The target was a family 3 ABC transporter substrate-binding protein from Aeromonadales.

Target sequence: MAVKFSTAVKTLCAAAAVTFCAVQAQAEVLRVGTEATYAPFEFMDDNVQPQGYDIDIINAVGKAMGYDVQVQNMAFDGLIPALMTSQIDVVIAAMTITEERAKRVDFTEPYYKSGLSILILEENKDKFKTIDDLKNERLCAQIGTTGALKAQEISGNVGAFNTEPEAFMELKAKGCAGVVNDRPVNLYFLTKSASKGVIEMSERITAEDYGIAVRKGNSELLKALNEGLKKIKESGEMAKIHQKWFSVSE

Starting minibinder sequence: MKVDEDLLEKAFIKFQRQLGRVYDQYYFDGTSDKTFEAQLEFVIKTSKRLFKRVFDGDTGLDLFR

In silico complex, binder last:
């Protein structure tokens, strides 16, 4: 007695194939973790939604690569654990690429070069071109920061203040030749009207690279994110996003 | 108490900077009252978490940006 395969088996296989193809045509969801407490990289807008440089970068990458990006706001110190436990797929949070972190996660190519920079008065732009030009000058910084340590190395004459605004105001009052601070904080200050007559000195002090993190071994996603970063860099979209948030050509 | 004093100072500076950004956005950038309250609440919550970890002796690679 021969048992024949029914037409229903062929129909079920064809229906499953069509359903599977339709599902594969939909944009893959990319669950992104950040801590929206660091303007202008990530911070809340007037609808209590994350916005900023990092949000625009990951959205542009997602658009270029066909992802449906969904950003969630969480504590910074929970980001890597959430990535390692697959609660999220991606971290973009002004996160410095370090060898220690790279032991637990994989990073994309850098998407932002941070570090320290020096704000000076525009009137002194021809006087203060290099760090060596500042070696005999009073430099201001916030107490307990890497900027304060670097100011001590440069001149040894440091005005240390409790807050960043106090250091900026001292510069504007001509009490310091420069403010040594995190470059993104310096650039963000330069977007404010209070920064009139203040510029960033052209010589950079240090560089720290920010990367997008994925779970270690997720090489397919890592490759897609790197391709997306390359696409938005080559198209000029990355430069437009930088201009939007920092108002300087980088 | 055997807290890591360098980490405690870093945590305090992070908290001060986050509060400063909340203040600047509200008073100088004109963010809504709703956003101010939400950002302040979030900064307080995440800072309490961070200080607790520092006092518990966490030296984590993931504490700071």
């Amino acid at each position: 007695m021969a048992v024949k395969f029914s037409t229903a088996v062929k129909t079920l296989c064809a229906a499953a194939a069509v359903t599977f193809c339709a599902v594969q045509a939909q944009a893959e969801v990319l669950r992104v973790g950040t801590e929206a407490t660091y303007a202008p990289f990530e911070f809340m807008d007037d609808n209590v939604q994350p916005q900023g440089y990092d949000i625009d970068i990951i959205n542009a990458v997602g658009k270029a690569m066909g992802y449906d990006v969904q950003v969630q706001n969480m504590a910074f110190d929970g980001l890597i654990p959430a990535l390692m436990t697959s609660q999220i797929d991606v971290v973009i949070a002004a996160m410095t690429i370090t060898e220690e972190r790279a032991k637990r996660v994989d990073f994309t190519e850098p998407y932002y070069k941070s570090g320290l920079s020096i704000l000076i008065l525009e009137e002194n732009k021809d006087k203060f071109k290099t760090i060596d030009d500042l070696k005999n000058e009073r430099l201001c910084a916030q107490i307990g920061t890497t900027g304060a340590l670097k100011a001590q190395e440069i001149s040894g004459n440091v005005g240390a203040f409790n807050t960043e605004p106090e250091a900026f105001m001292e510069l504007k009052a001509k009490g310091c030749a420069g403010v040594v601070n995190d470059r993104p904080v310096n650039l963000y200050f330069l977007t404010k009207s209070a920064s009139k007559g203040v510029i960033e000195m052209s010589e950079r002090i240090t560089a720290e690279d920010y990367g997008i993190a994925v779970r270690k071994g997720n090489s397919e996603l890592l490759k897609a994110l790197n391709e997306g970063l390359k696409k938005i860099k080559e198209s000029g979209e990355m430069a437009k996003i930088h201009q939007k948030w920092f108002s300087v050509s980088e | 108490m055997k807290v890591d004093e360098d980490l405690l100072e870093k945590a305090f500076i992070k908290f001060q900077r986050q509060l400063g950004r909340v203040y600047d956005q509200y008073y100088f950038d004109g963010t809504s009252d709703k956003t101010f309250e939400a950002q302040l609440e979030f900064v307080i919550k995440t800072s309490k978490r961070l200080f607790k970890r520092v006092f518990d002796g966490d030296t984590g690679l993931d504490l700071f940006r």

All structures and outcomes described here were computed, and none was measured experimentally.

The first mutant, D29E+T35E, altered a binder aspartate that formed a salt bridge with target K192, and a threonine that lay against target M44 and D45 and hydrogen-bonded to the D45 and D46 backbone. Its predicted binding was judged far worse than that of the starting design, which was retained. No reliable complex emerged. A glutamate at 35 may have been repelled by the target's aspartates, although neither mutation was tested alone.

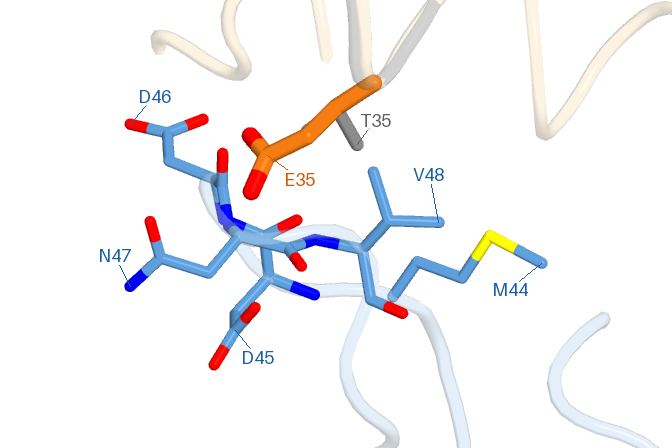
T35E overlaid on the earlier pose near target M44, D45 and D46, with the old side chain gray, the new one orange and target residues blue. Here and below, any dashes link polar atoms that lie close in one sampled model; the text follows the consensus of the predictions, so the two can differ.

S32K changed a binder loop serine whose backbone hydrogen-bonded to target D46. The modelled grip on the target loosened sharply, and the mutation was discarded. The binder could not be placed with confidence, suggesting that a small side chain mattered more to this loop than a charge complementary to D46.

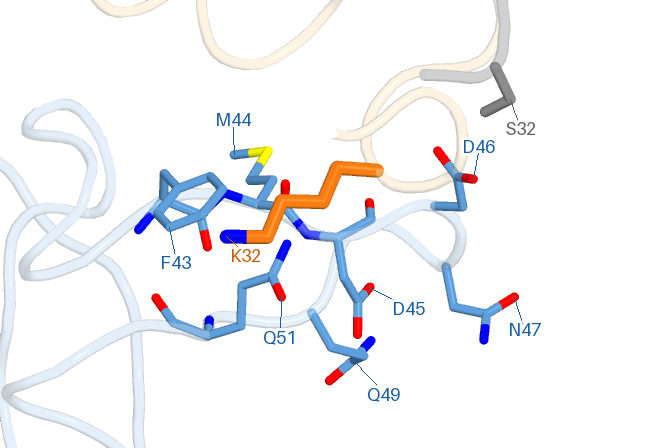
S32K overlaid on the earlier pose near target D45, D46 and N47.

R17F+F42M altered both binder helices. R17 had formed salt bridges with target E164 and D182 and hydrogen bonds with Q142 and N181, while binder F42 rested on target E35, T37, M44, N73 and M74. The pair was predicted to be highly detrimental to binding and was dropped. No dependable pose remained. Either the loss of the broad ring at 42 or the arrival of a rigid one at 17 could have been responsible.

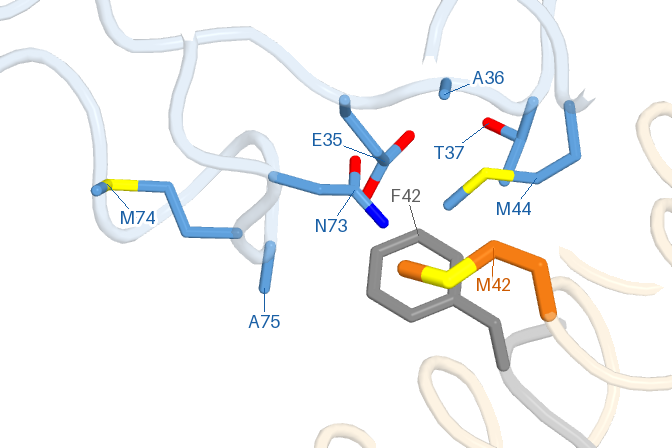
F42M beside target E35, T37, M44, N73 and M74.

L61V+D62V lay in the binder's tail, where L61 touched target E100 and hydrogen-bonded through its backbone to R101, and D62 only grazed the target around D77 and R101. Predicted affinity was lower, so the starting design stood. V62 settled against target F76 and D77, but V61 held no steady contact, and binder K14 lost its salt bridge to target E35. The new packing apparently did not repay these losses.

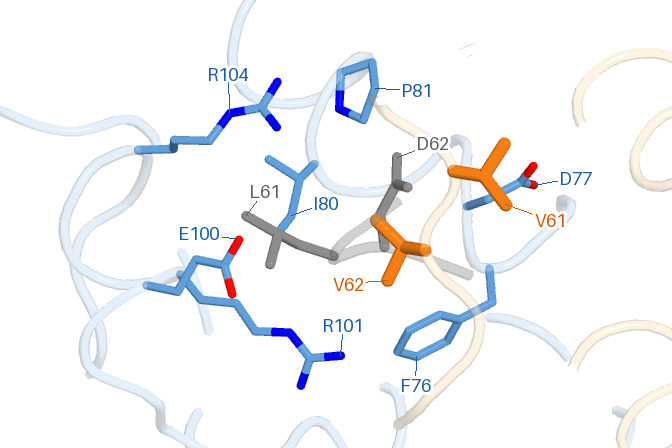
L61V+D62V beside target F76, D77, E100 and R101.

R53M replaced an arginine in the binder's second helix that held target D77 through a salt bridge and a hydrogen bond to its backbone. The computed verdict was destabilizing for binding, and the mutation was not kept. Methionine still touched D77 but made neither polar interaction, which suggested that this acidic site favored a positive partner.

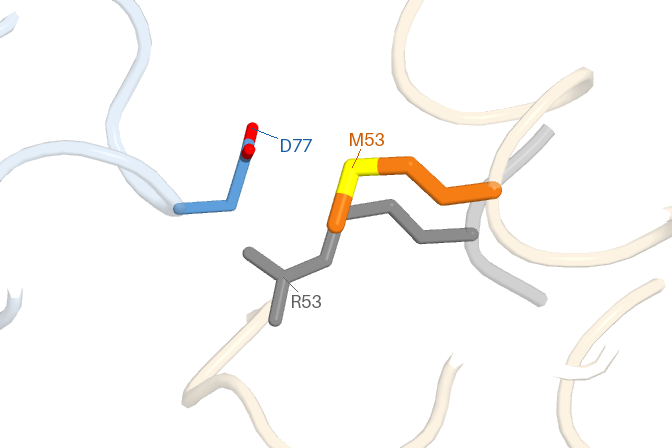
R53M beside target D77.

F64Y+R65L changed the binder's C-terminus. The F64 backbone had hydrogen-bonded to target R101, while binder R65 lay against target Y38 and F76, formed salt bridges with E35 and E42, and made hydrogen bonds that included T37, A93 and T96. Predicted binding was judged far worse, and the pair was rejected. No credible pose was found, plausibly because leucine could not satisfy the acidic pocket, though the tyrosine may have contributed.

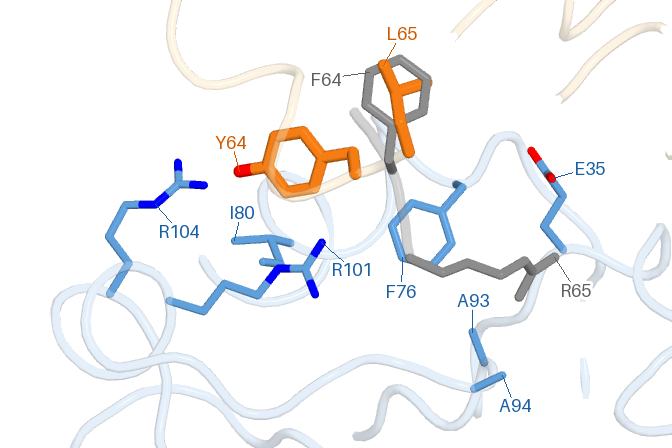
F64Y+R65L overlaid on the earlier pose near target E35, F76, A93 and R101.

I13E+A38K put charges on two nonpolar binder positions, I13 against target G144 and T145, and A38 against target V48. The modelled grip loosened greatly, and neither mutation was kept. The binding arrangement became uncertain. Either charge may have been costly to bury in a close contact.

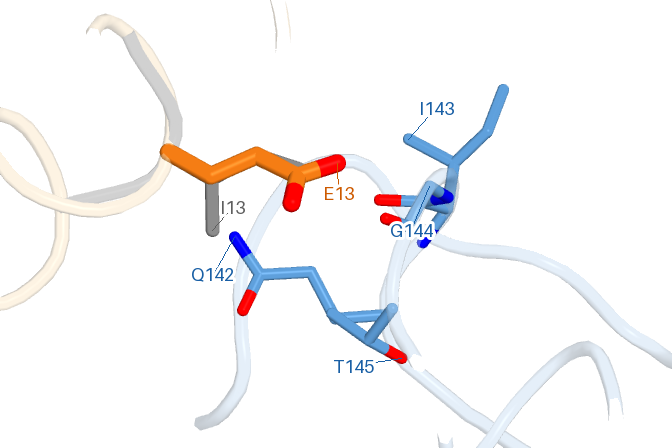
I13E overlaid on the earlier pose near target Q142, G144 and T145.

S32D returned to the binder serine whose backbone bonded to target D46. It was predicted to be strongly detrimental to binding, so serine stayed. No trustworthy complex was obtained. Repulsion from D46 was possible, but lysine had failed too, so the loop more likely depended on the size or hydrogen bonding of serine.

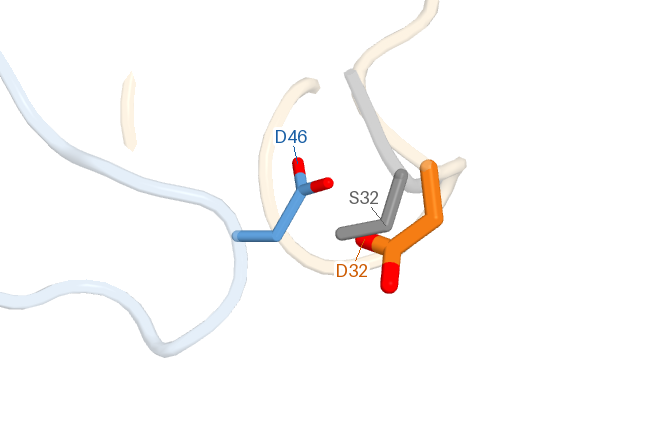
S32D overlaid on the earlier pose near target D46.

D62S+R65V changed the binder's lightly engaged tail aspartate and the arginine paired with target E35 and E42. Predicted affinity was much lower, and the mutant was set aside. It had no well-defined pose. A short, branched valine presumably could not reach the arginine's partners, although the effect of D62S was not separated.

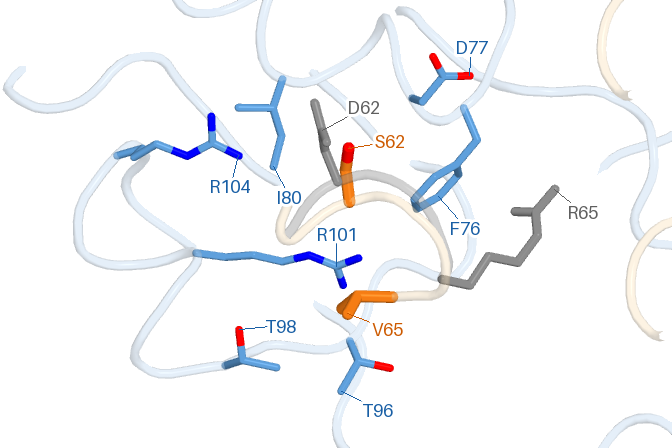
D62S+R65V overlaid on the earlier pose near target F76, D77, T96 and R101.

D62S+R65M placed a longer, flexible side chain where binder R65 had lain against target Y38 and F76. The computed verdict was severely destabilizing for binding, leaving the starting design in place. Placement was again unreliable. If position 65 was the cause, length without charge was insufficient.

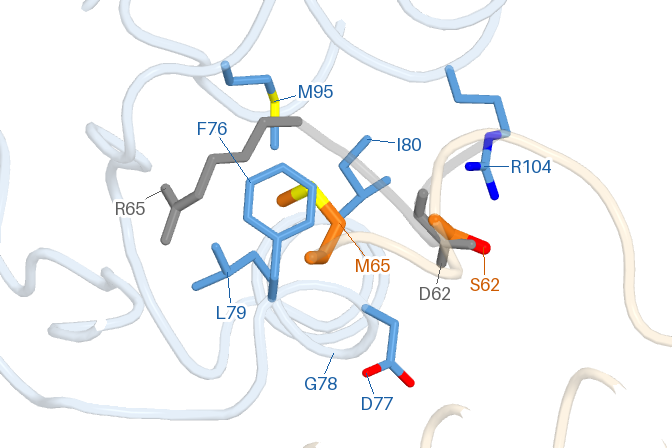
D62S+R65M overlaid on the earlier pose near target F76, D77, I80 and M95.

Q39K altered a glutamine in the binder's second helix that leaned on target M44. Its predicted binding was judged far worse, and it was not carried forward. No contacts could be assigned with confidence, but a charge may have been poorly tolerated beside the nonpolar methionine.

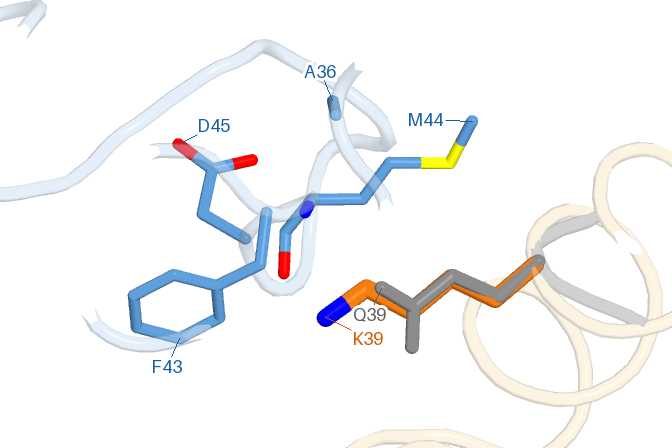
Q39K overlaid on the earlier pose near target A36, F43 and M44.

V43I+R65K enlarged a binder valine touching target T37 and exchanged the arginine at target E35 and E42 for another cation. The modelled grip loosened markedly, and the pair was discarded. No convincing pose emerged. Lysine may have been unable to reproduce arginine's spread of hydrogen bonds, though crowding by isoleucine could not be excluded.

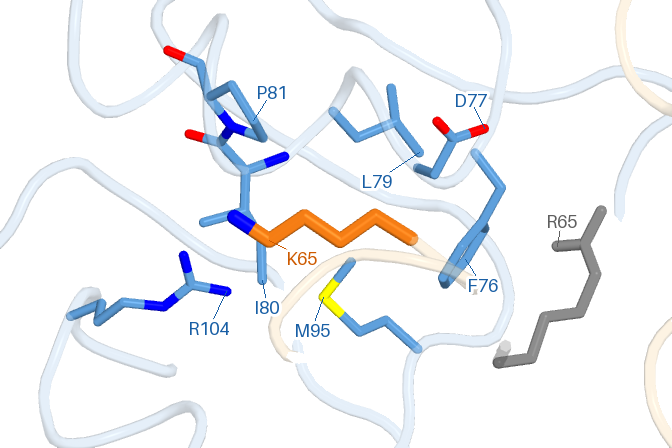
R65K overlaid on the earlier pose near target F76, D77, I80 and M95.

R17L replaced the arginine in the binder's first helix that bonded to target Q142, E164, N181 and D182. It was predicted to be beneficial for binding, and this mutant became the best design so far. Leucine rested against target Q142. Binder R21 left target A39 and took over the salt bridge to D182, while binder Y23 and D24 gained contacts with target T163 and the E164 backbone, respectively. Neighboring residues thus appeared to compensate for the arginine, and the loss of its charge alone was unlikely to explain R17F+F42M.

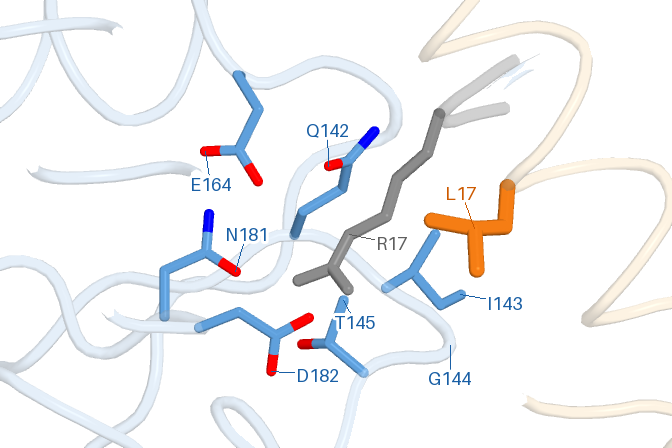
R17L beside target Q142, E164, N181 and D182.

Q18K+F28K was made on the R17L background, in which binder Q18 hydrogen-bonded to target E35 and binder F28 lay against target P165, F189 and K192. Predicted affinity was far lower than for the best design so far, and both mutations were dropped. K18 formed a salt bridge with target E35, but binder K14 lost its own, and K28 only brushed target P165. The mutant seemed to have traded one salt bridge for another while giving up aromatic packing.

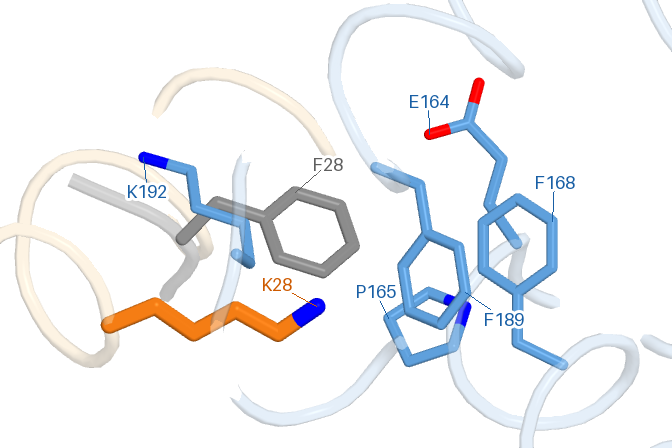
F28K beside target P165, F189 and K192.

R21F+F64M changed the binder arginine that now touched target Y38 and paired with D182, along with the tail residue whose backbone bonded to target R101. Predicted binding was judged better, and both mutations joined R17L. F21 fitted against target T37, Y38, A39 and F43, while M64 preserved the backbone bond. A ring on this partly aromatic patch plausibly outweighed the lost salt bridge, but the gain could not be assigned to either mutation alone.

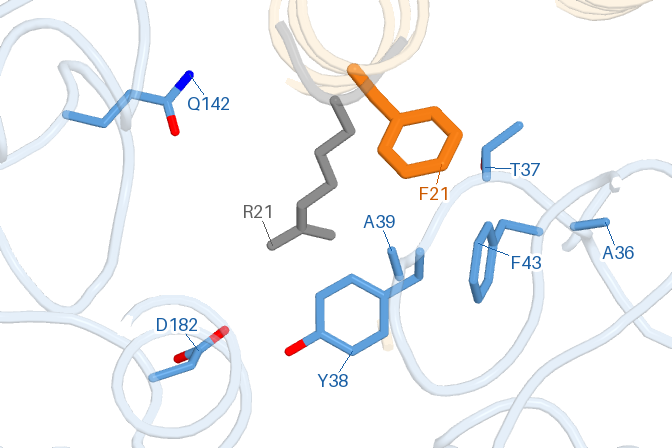
R21F beside target T37, Y38, A39, F43 and D182.

Q39N+L50M altered the binder's second helix, where Q39 now hydrogen-bonded to the backbone of target A36 as well as touching M44, and L50 scarcely reached target D77. The modelled grip tightened relative to the best design so far, and the pair was kept. N39 only skimmed target M44, and M50 had no lasting target contact. Elsewhere, binder L63 met target D77 and binder R65 gained a hydrogen bond to target T37. The contacts at the mutated positions did not explain the improvement.

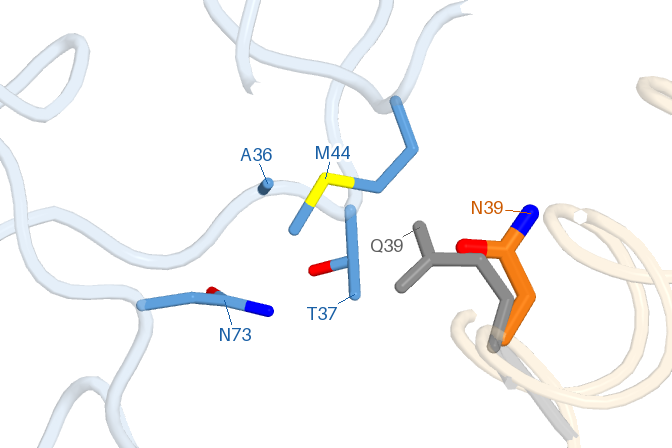
Q39N beside target A36, T37, M44 and N73.

The best design overall carried R17L+R21F+Q39N+L50M+F64M. Its interface was modelled with confidence, and its predicted binding was far better than that of the starting design.

Final sequence: MKVDEDLLEKAFIKFQLQLGFVYDQYYFDGTSDKTFEANLEFVIKTSKRMFKRVFDGDTGLDLMR

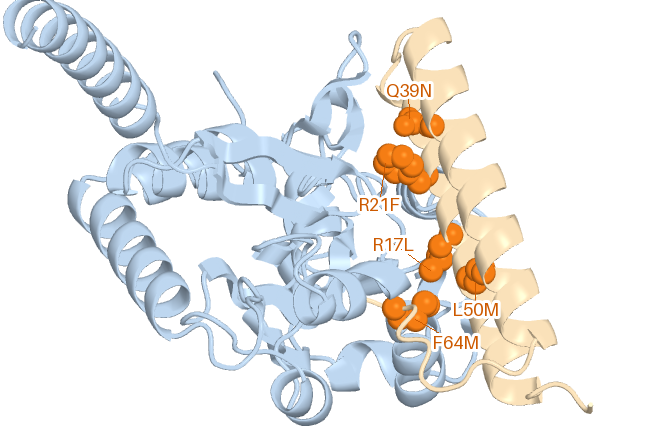
The final complex, with the target pale blue, the binder pale orange and the side chains that differ from the start as orange spheres.

The predictions favored a binder with a terminal arginine, R65, reaching target E35 and E42 alongside Y38 and F76. Every mutant lacking it fared far worse, even with lysine, although each carried a second mutation. They also favored arginine at binder position 53 opposite target D77, and the best design held salt bridges from binder K14, D29 and D62 to target E35, K192 and R101, respectively. Along the binder's first helix, the preferred design used nonpolar side chains: I13 at target G144, L17 at Q142, F21 at Y38 and F43, and F28 at P165. It kept small binder residues, S32, T35 and A38, against the target stretch from M44 to V48, with a neutral amide at 39 and the F42 ring over target T37 and M74. The predictions argued against new charges at binder positions 32 and 39 and, on the weaker evidence of paired mutations, against charges at 13, 28, 35 and 38 or valines at 61 and 62.